# Recognition of ribonuclease HII by a designed nanobody

The target was ribonuclease HII from Bacillota, an enzyme that cleaves RNA in RNA–DNA hybrids. The site comprised a short strand, its flanking loops and a neighboring helical surface, where aliphatic side chains lay among charged ones.

Target sequence: MFENYEKDYSKMGFKDIVGIDEVGRGTLFGDVVACAIIMPMDLRIEGIKDSKKLTEKKREKLYEIILEEALAVGVGRVDSDTIDKINIRMATHLAMSKAISNLRDRNGDEVTPDILLIDAEKIESEFTQVSIVKGDDKCYSIACASIVAKVYRDRLCKLWAKEYPGYGLERHKGYATKLHREAIKLYGPSDMHRKSFLKNIGDW

Starting binder, a 115-residue nanobody: EVQLVESGGGLVQTGDSLRLSCAASGSITNPHYMAWFRQAPGKQRELVARVYDSGILLYADFAKVRFTISRDTAKQTVYLQMSSLRPEDTAVYYCAVKFQGILYWGQGTQVTVSS

This is the structural model for those sequences.
């Protein structure tokens, strides 16, 4: 069951309480993606849980409902070239910062966060933030952000699989499966592979 | 023409249960969602629960434990099972259906919970 983070901070006077999570930090291919989201405080969608514990079909359904109920949403992406230049930790923080700056309400207006609830990360930010270990298990809005980020990135992987056939991206979503590693050995890495993650390819 | 007919309201005592029904008539097929709202005297109308066409449920926090929304898609009927009723649950309960971008409302059914 989720803890009452959003209600607790609301009682302390915070209004715009933003949940943040990322996906794709550990992949060999493509963007790291982060989502920032504000969910209604007094409403709960049934079936929200850690995105990894949901089937793809269930995640897609929840994604639609989450976006319909969200008060504000923002998504940020950082590509493989940038990941190689600044490392994955800093790229993840950058993706989160972009998600925050892209945060828009239902009218398309910018939203200034009062407090950030972030899954296990601390970022450079002017806003008050709280890092929550296993936040996607404990915090409802972080769990919603995790589902949005996961579905968003999975859809990108389906497009990438058409652009870069033969690596199996539609199946493994860019993670370092045996199939993916063997394809890299056979065809070489593409321009969207994270070259900094491939330095040990000789040991595969 | 869309019409929503609520039933099941009434006067009950604290701790009782009630089941509200709302039948949607007319040319409604696969509405986006069906829902229950309530409006207590002097208060704004508030969402109680919603069921989407996907089967996904949404609850207000006050309703999460004691109330259950369900629907019968063949009958185009939505139900609200209310248990462990309290005086603060006293309100007019409204059925709502979102269909083709339009939100339709019922006339409401009174639920009164005495101590």
């Amino acid at each position: 069951m989720f803890e009452n983070y959003e209600k607790d901070y609301s009682k302390m006077g915070f209004k715009d309480i933003v949940g943040i999570d990322e996906v794709g930090r550990g992949t060999l291919f493509g963007d790291v993606v982060a989502c920032a989201i504000i969910m209604p405080m007094d409403l709960r969608i049934e079936g929200i849980k850690d995105s990894k514990k949901l089937t793809e079909k269930k995640r897609e359904k929840l994604y639609e409902i989450i976006l319909e109920e969200a008060l504000a949403v923002g998504v940020g992406r950082v590509d493989s070239d940038t990941i190689d230049k600044i490392n994955i930790r800093m790229a993840t923080h950058l993706a989160m910062s972009k998600a925050i700056s892209n945060l828009r309400d239902r009218n398309g207006d910018e939203v200034t966060p009062d407090i950030l609830l972030i899954d296990a990360e601390k970022i450079e930010s002017e806003f008050t933030q709280v890092s929550i270990v296993k936040g996607d298990d404990k915090c409802y809005s972080i769990a919603c952000a995790s589902i949005v980020a996961k579905v968003y990135r999975d859809r990108l992987c389906k497009l990438w699989a058409k652009e870069y056939p033969g690596y199996g991206l539609e199946r493994h979503k860019g993670y370092a499966t045996k199939l993916h590693r063997e394809a890299i050995k056979l065809y070489g890495p593409s321009d969207m592979h994270r070259k900094s993650f491939l330095k040990n390819i000789g040991d595969w | 023409e869309v019409q929503l007919v609520e039933s099941g309201g009434g006067l009950v005592q604290t701790g009782d249960s009630l089941r509200l029904s709302c039948a949607a008539s007319g040319s409604i097929t696969n509405p986006h969602y069906m829902a229950w709202f309530r409006q207590a005297p002097g208060k704004q109308r508030e969402l109680v629960a919603r069921v989407y066409d996907s089967g996904i449920l949404l609850y207000a926090d006050f309703a999460k434990v004691r109330f259950t929304i369900s629907r019968d898609t063949a009958k185009q009927t939505v139900y609200l099972q209310m248990s462990s009723l309290r005086p603060e649950d006293t309100a007019v309960y409204y059925c709502a259906v979102k269909f083709q971008g339009i939100l339709y409302w019922g006339q409401g059914t009174q639920v009164t919970v005495s101590s």

Residues were numbered sequentially along each chain, not by an antibody convention. All structures and binding outcomes here were computed, not measured.

In the starting model, the binder's CDR2 ran alongside the target strand, with Leu57 and Tyr59 making backbone hydrogen bonds to target Glu46 and Arg44. On the target helix, Glu68 hydrogen-bonded to binder His32, and Glu69 engaged binder Arg50 and Tyr52. Each variant was made from, and compared with, the best design up to that point, called the current lead.

## Between strand and helix

The binder mutation p.Leu58Gln, in CDR2, sharply decreased predicted affinity. Leucine had rested against target Leu43, Arg44, Ile45 and Glu69, spanning strand and helix. With glutamine, the complex could not be modelled reliably. A polar amide was probably a poor substitute for a hydrocarbon beside Leu43 and Ile45.

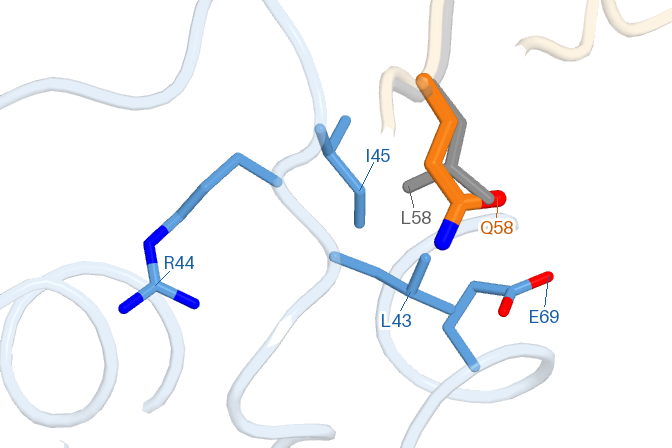
The p.Leu58Gln variant laid onto the lead's pose near target Leu43, Arg44, Ile45 and Glu69, with the old side chain gray, the new one orange and target residues blue. Here and below, any dashes link polar atoms that lie close in one sampled model; the text counts only contacts that most of the models share.

With p.Leu58Lys, the binder underperformed badly in silico and had no dependable placement. Lysine might in principle have paired with target Glu69, but the cost of confining a charge among leucine's nonpolar neighbors, close to target Arg44, was plausibly greater.

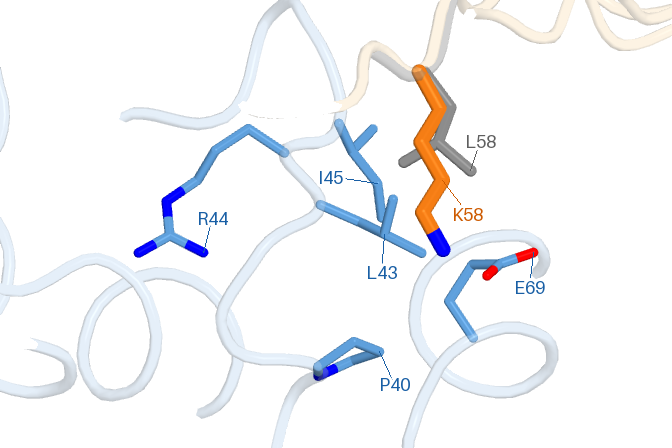
The p.Leu58Lys variant overlaid on the lead's pose, near target Leu43, Arg44, Ile45 and Glu69.

Combining p.Ser54Gln with p.Leu58Tyr gave a variant that was far inferior by the score. Binder Ser54 had touched target Lys61, and the model could place neither enlarged side chain with assurance. Tyrosine may have been too bulky for leucine's niche, although the two effects could not be separated.

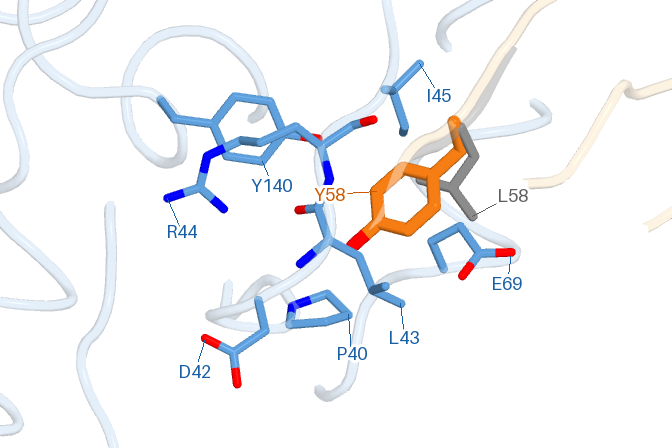
The p.Leu58Tyr mutation superimposed on the lead's pose, with target Leu43, Arg44, Ile45, Glu69 and Tyr140.

Predicted affinity fell steeply for p.Leu58His, and the binding geometry was again uncertain. Histidine is flat and polar where leucine is branched and hydrophobic. Together, the substitutions suggested that this spot required a compact aliphatic group, and the starting design remained the current lead.

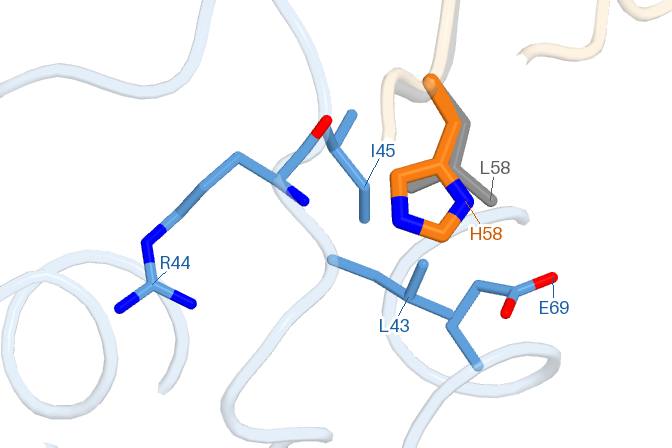
The p.Leu58His variant laid onto the lead's pose beside target Leu43, Arg44, Ile45 and Glu69.

## The helix face and the strand edge

The pair p.Tyr33Trp and p.Arg50Lys outperformed the current lead in silico, and both mutations were carried forward. In CDR1, tryptophan only grazed target Glu68, as tyrosine had. In CDR2, lysine preserved arginine's salt bridge to target Glu69. These contacts did not explain the gain, and neither mutation could be credited alone.

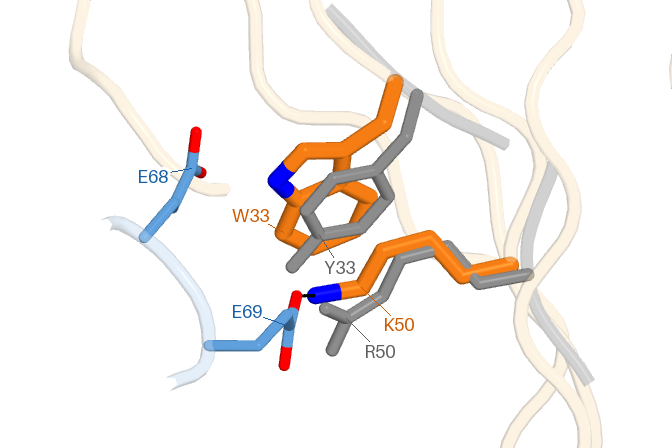
Mutations p.Tyr33Trp and p.Arg50Lys opposite target Glu68 and Glu69.

The mutation p.Ile56Val left predicted affinity essentially unchanged and was not kept. Valine, one carbon smaller, still lay against target Leu62 and Ile65. Either branched hydrocarbon apparently covered this nonpolar patch adequately.

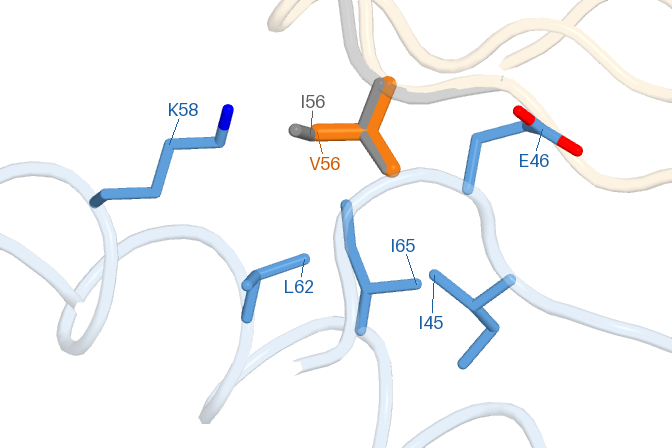
The p.Ile56Val mutation near target Ile45, Leu62 and Ile65.

A variant carrying p.Tyr59Ser was level with the current lead by the score, so tyrosine stayed. Serine gave up the ring's contact with target Glu46 but retained the backbone hydrogen bond to target Arg44. The main chain seemed to do the useful work here, as is common along a strand edge.

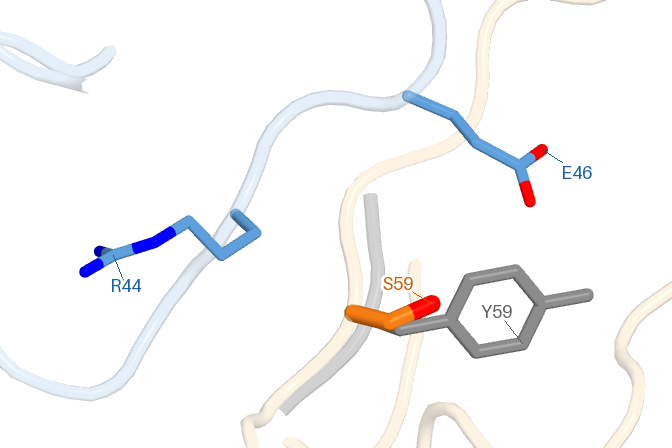
The p.Tyr59Ser mutation beside target Arg44 and Glu46.

A large decrease in predicted affinity followed p.His32Thr. Histidine had both leaned on target Glu68 and hydrogen-bonded to it, whereas the shorter threonine scarcely reached it. Binder Lys98 formed a new salt bridge to Glu68, but this evidently did not compensate.

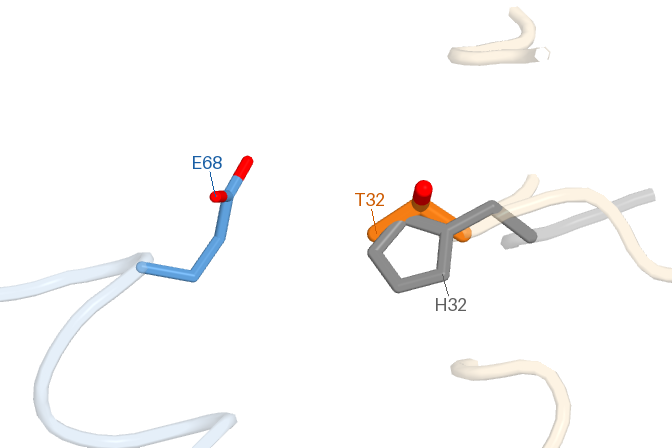
The p.His32Thr mutation opposite target Glu68.

The p.Lys50Leu variant was greatly inferior by the score. Leucine could not reproduce lysine's salt bridge to target Glu69, and no trustworthy arrangement of the complex emerged. Since both lysine and arginine had served here, positive charge was the likely requirement.

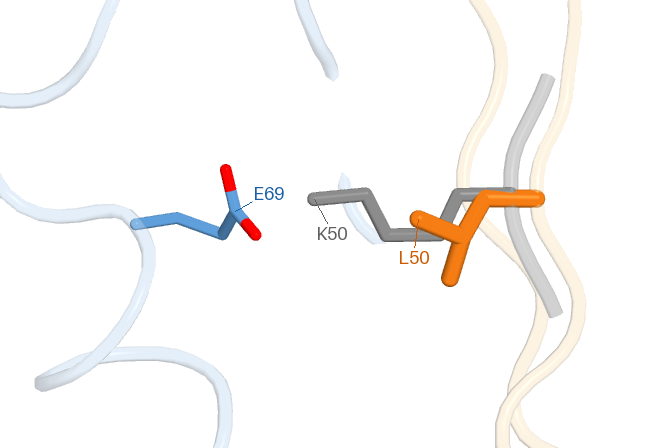
The p.Lys50Leu mutation near target Glu69.

Together, p.His32Gly and p.Ile56Asn underperformed by a wide margin in silico. Glycine made no lasting contact where histidine had held target Glu68, and binder Tyr52 also lost touch with that glutamate. Asparagine still met target Ile65 but no longer Leu62. Both the missing hydrogen bond and the polar group on a hydrophobic patch could have contributed.

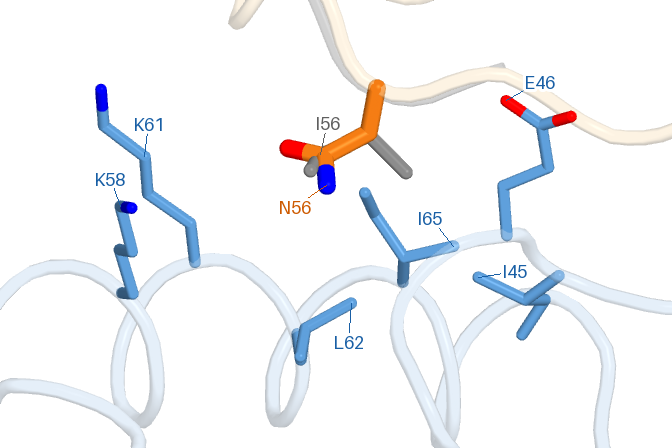
The p.Ile56Asn mutation near target Lys61, Leu62 and Ile65.

## The CDR2 turn and CDR3

Predicted affinity increased with p.Ser54Asn, and this variant became the current lead. Serine had only brushed target Lys61 and Ile65, while asparagine settled against both. Its side chain hydrogen-bonded to the backbone of Lys61, and its own backbone made a further hydrogen bond to that lysine. The amide's extra reach and its ability to donate a hydrogen bond probably secured the turn against the helix.

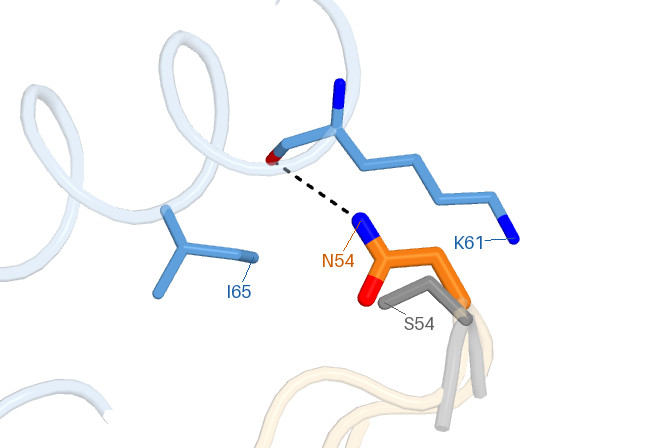
The p.Ser54Asn mutation beside target Lys61 and Ile65.

In CDR3, p.Phe99Trp performed on a par with the current lead in silico and was not adopted. Neither aromatic residue touched the target consistently, so the larger ring had no evident surface to exploit.

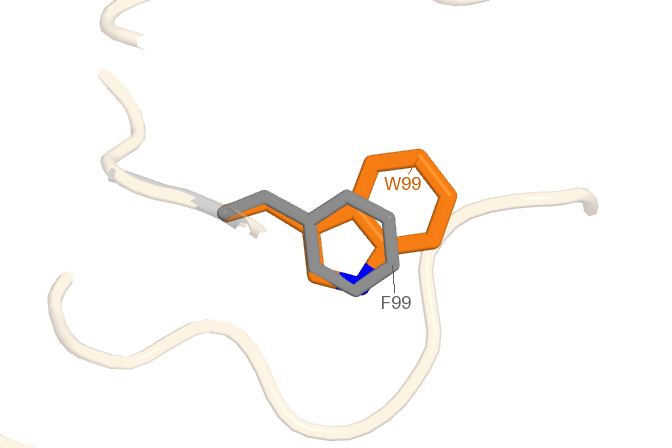
The p.Phe99Trp mutation, with no target residue close enough to be drawn.

The combination of p.Asn54Asp and p.Ile56Leu greatly decreased predicted affinity. In the lead, Asn54 bonded to target Lys61 and Ile56 contacted Lys61, Leu62 and Ile65, but the variant could not be positioned reliably. Aspartate can attract a lysine, yet cannot donate a hydrogen bond to a backbone carbonyl. Leucine lacks the β-branching shared by isoleucine and valine. Either difference might have mattered.

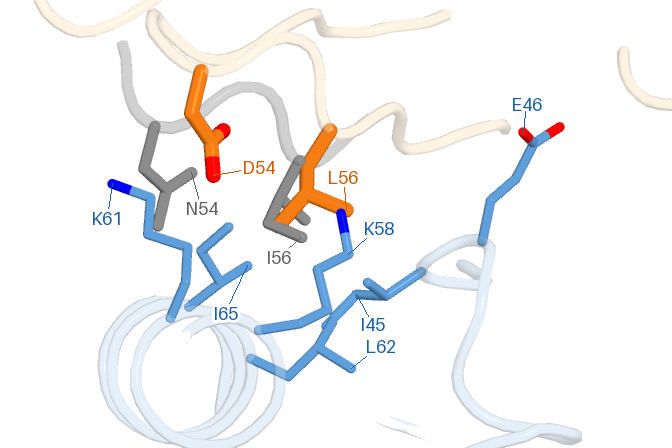
Mutations p.Asn54Asp and p.Ile56Leu near target Lys61, Leu62 and Ile65.

## The CDR2 strands and the helix glutamates

Introducing p.Tyr52Gln with p.Tyr59Gln made the binder far inferior by the score and left its placement in doubt. Tyr52 had covered target Ile65 and Glu68 while hydrogen-bonding to Glu69, whereas Tyr59 now contributed only its backbone bond to target Arg44. The earlier tolerance of serine at position 59 made the loss of Tyr52 the likelier cause, without proving it.

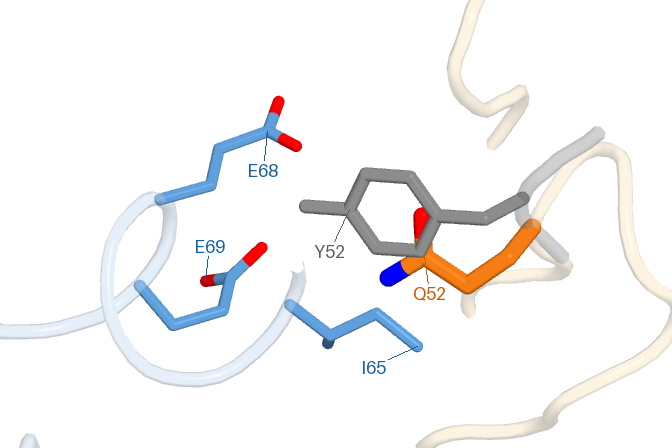
The p.Tyr52Gln mutation near target Ile65, Glu68 and Glu69.

The variant with p.Leu57Asn and p.Tyr59Ala underperformed in silico. Both backbone bonds to the target survived, and Asn57 even added a hydrogen bond to Glu46. However, binder Leu58 lost contact with target Arg44, and binder Lys64 came close to that like-charged residue. These shifts may have outweighed the new bond, since exposed hydrogen bonds compete with water and often yield little.

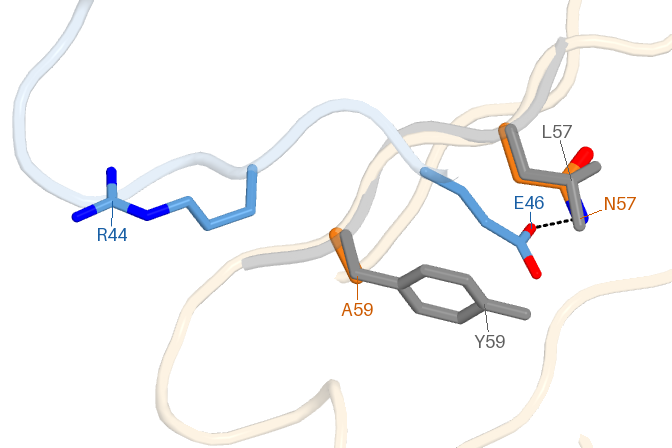
Mutations p.Leu57Asn and p.Tyr59Ala alongside target Arg44 and Glu46.

For p.His32Tyr with p.Asn54Ser, predicted affinity dropped markedly. Tyrosine touched target Glu68 without histidine's hydrogen bond, and serine gave up both bonds to target Lys61. Binder Ile56 lost contact with Lys61, as did Leu58 with target Arg44. Glu68 gained a hydrogen bond from binder Trp33 and a salt bridge from Lys98, which apparently could not offset these losses. Undoing the favorable Asn54 probably explained part of the decline.

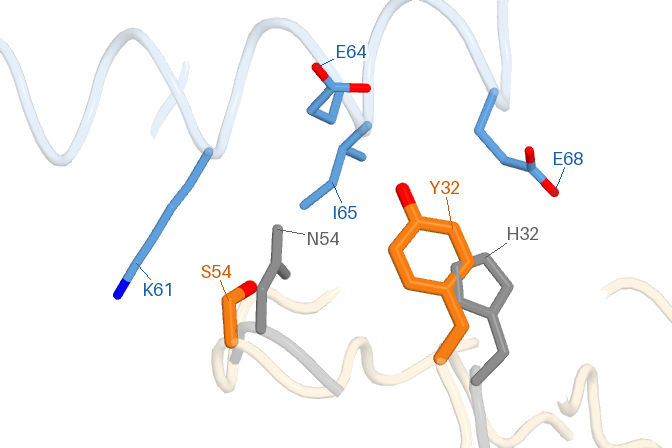
Mutations p.His32Tyr and p.Asn54Ser facing target Lys61, Glu64, Ile65 and Glu68.

The pairing of p.Lys50Arg and p.Leu103Gln was superior by the score and became the current lead. The restored arginine formed a salt bridge to target Glu69, just as lysine had, and CDR3 position 103 made no persistent target contact before or after. The contacts left the gain unexplained. Because each exchange between arginine and lysine had accompanied another mutation, neither cation was shown to be preferable.

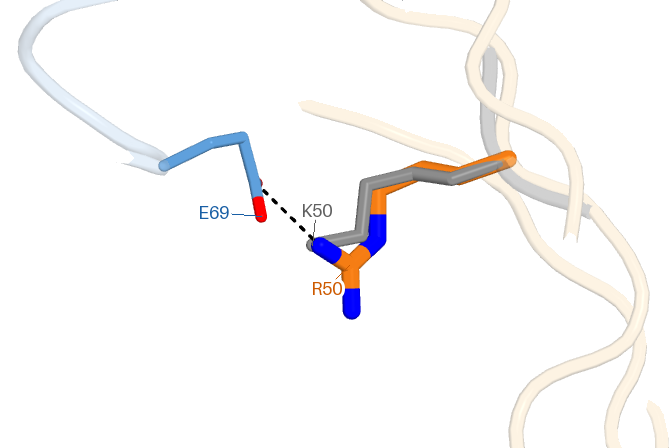
The p.Lys50Arg mutation opposite target Glu69.

With p.Tyr52Gly, the binder underperformed severely in silico and could not be docked with any certainty. Glycine removed both the ring resting on target Ile65 and the hydroxyl bonded to Glu69, and may also have loosened CDR2. This single mutation supported the earlier suspicion that Tyr52 was central.

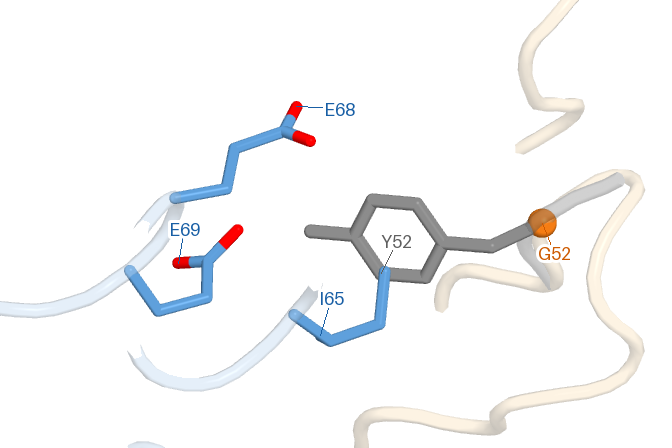
The p.Tyr52Gly variant overlaid on the lead's pose near target Ile65, Glu68 and Glu69.

## The assembled interface

The best design overall differed from the start by p.Tyr33Trp, p.Ser54Asn and p.Leu103Gln, with position 50 back to arginine. It far outperformed the starting nanobody in silico, and its interface was modelled with confidence.

Final binder: EVQLVESGGGLVQTGDSLRLSCAASGSITNPHWMAWFRQAPGKQRELVARVYDNGILLYADFAKVRFTISRDTAKQTVYLQMSSLRPEDTAVYYCAVKFQGIQYWGQGTQVTVSS

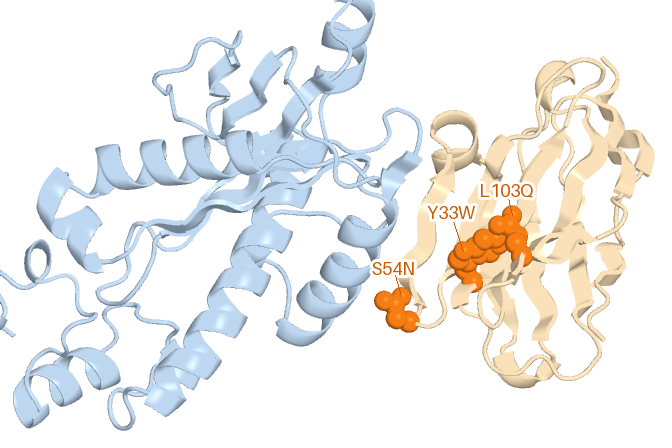
The whole final complex, with the target pale blue, the binder pale orange and side chains differing from the start as orange spheres.

The predictions favored an interface carried mainly by CDR2. At its center, binder position 58 called for leucine against target Leu43 and Ile45, and position 56 for isoleucine or valine over target Leu62 and Ile65. Along the helix, the preferred partners were Asn54 for target Lys61, His32 for target Glu68, and Tyr52 with a cation at position 50 for target Glu69. Binder positions 57 and 59 supplied backbone bonds to target Glu46 and Arg44, with some side-chain freedom at 59. Framework Leu47 and Asp61 contacted target Leu43 and Lys7, respectively, but were never varied.

The predictions argued against polar or charged groups at binder position 58, removing the charge at 50, and giving up the ring at 52 or the histidine at 32. Extra bulk at position 99 brought no benefit, and new polar contacts did not rescue variants that had lost established ones.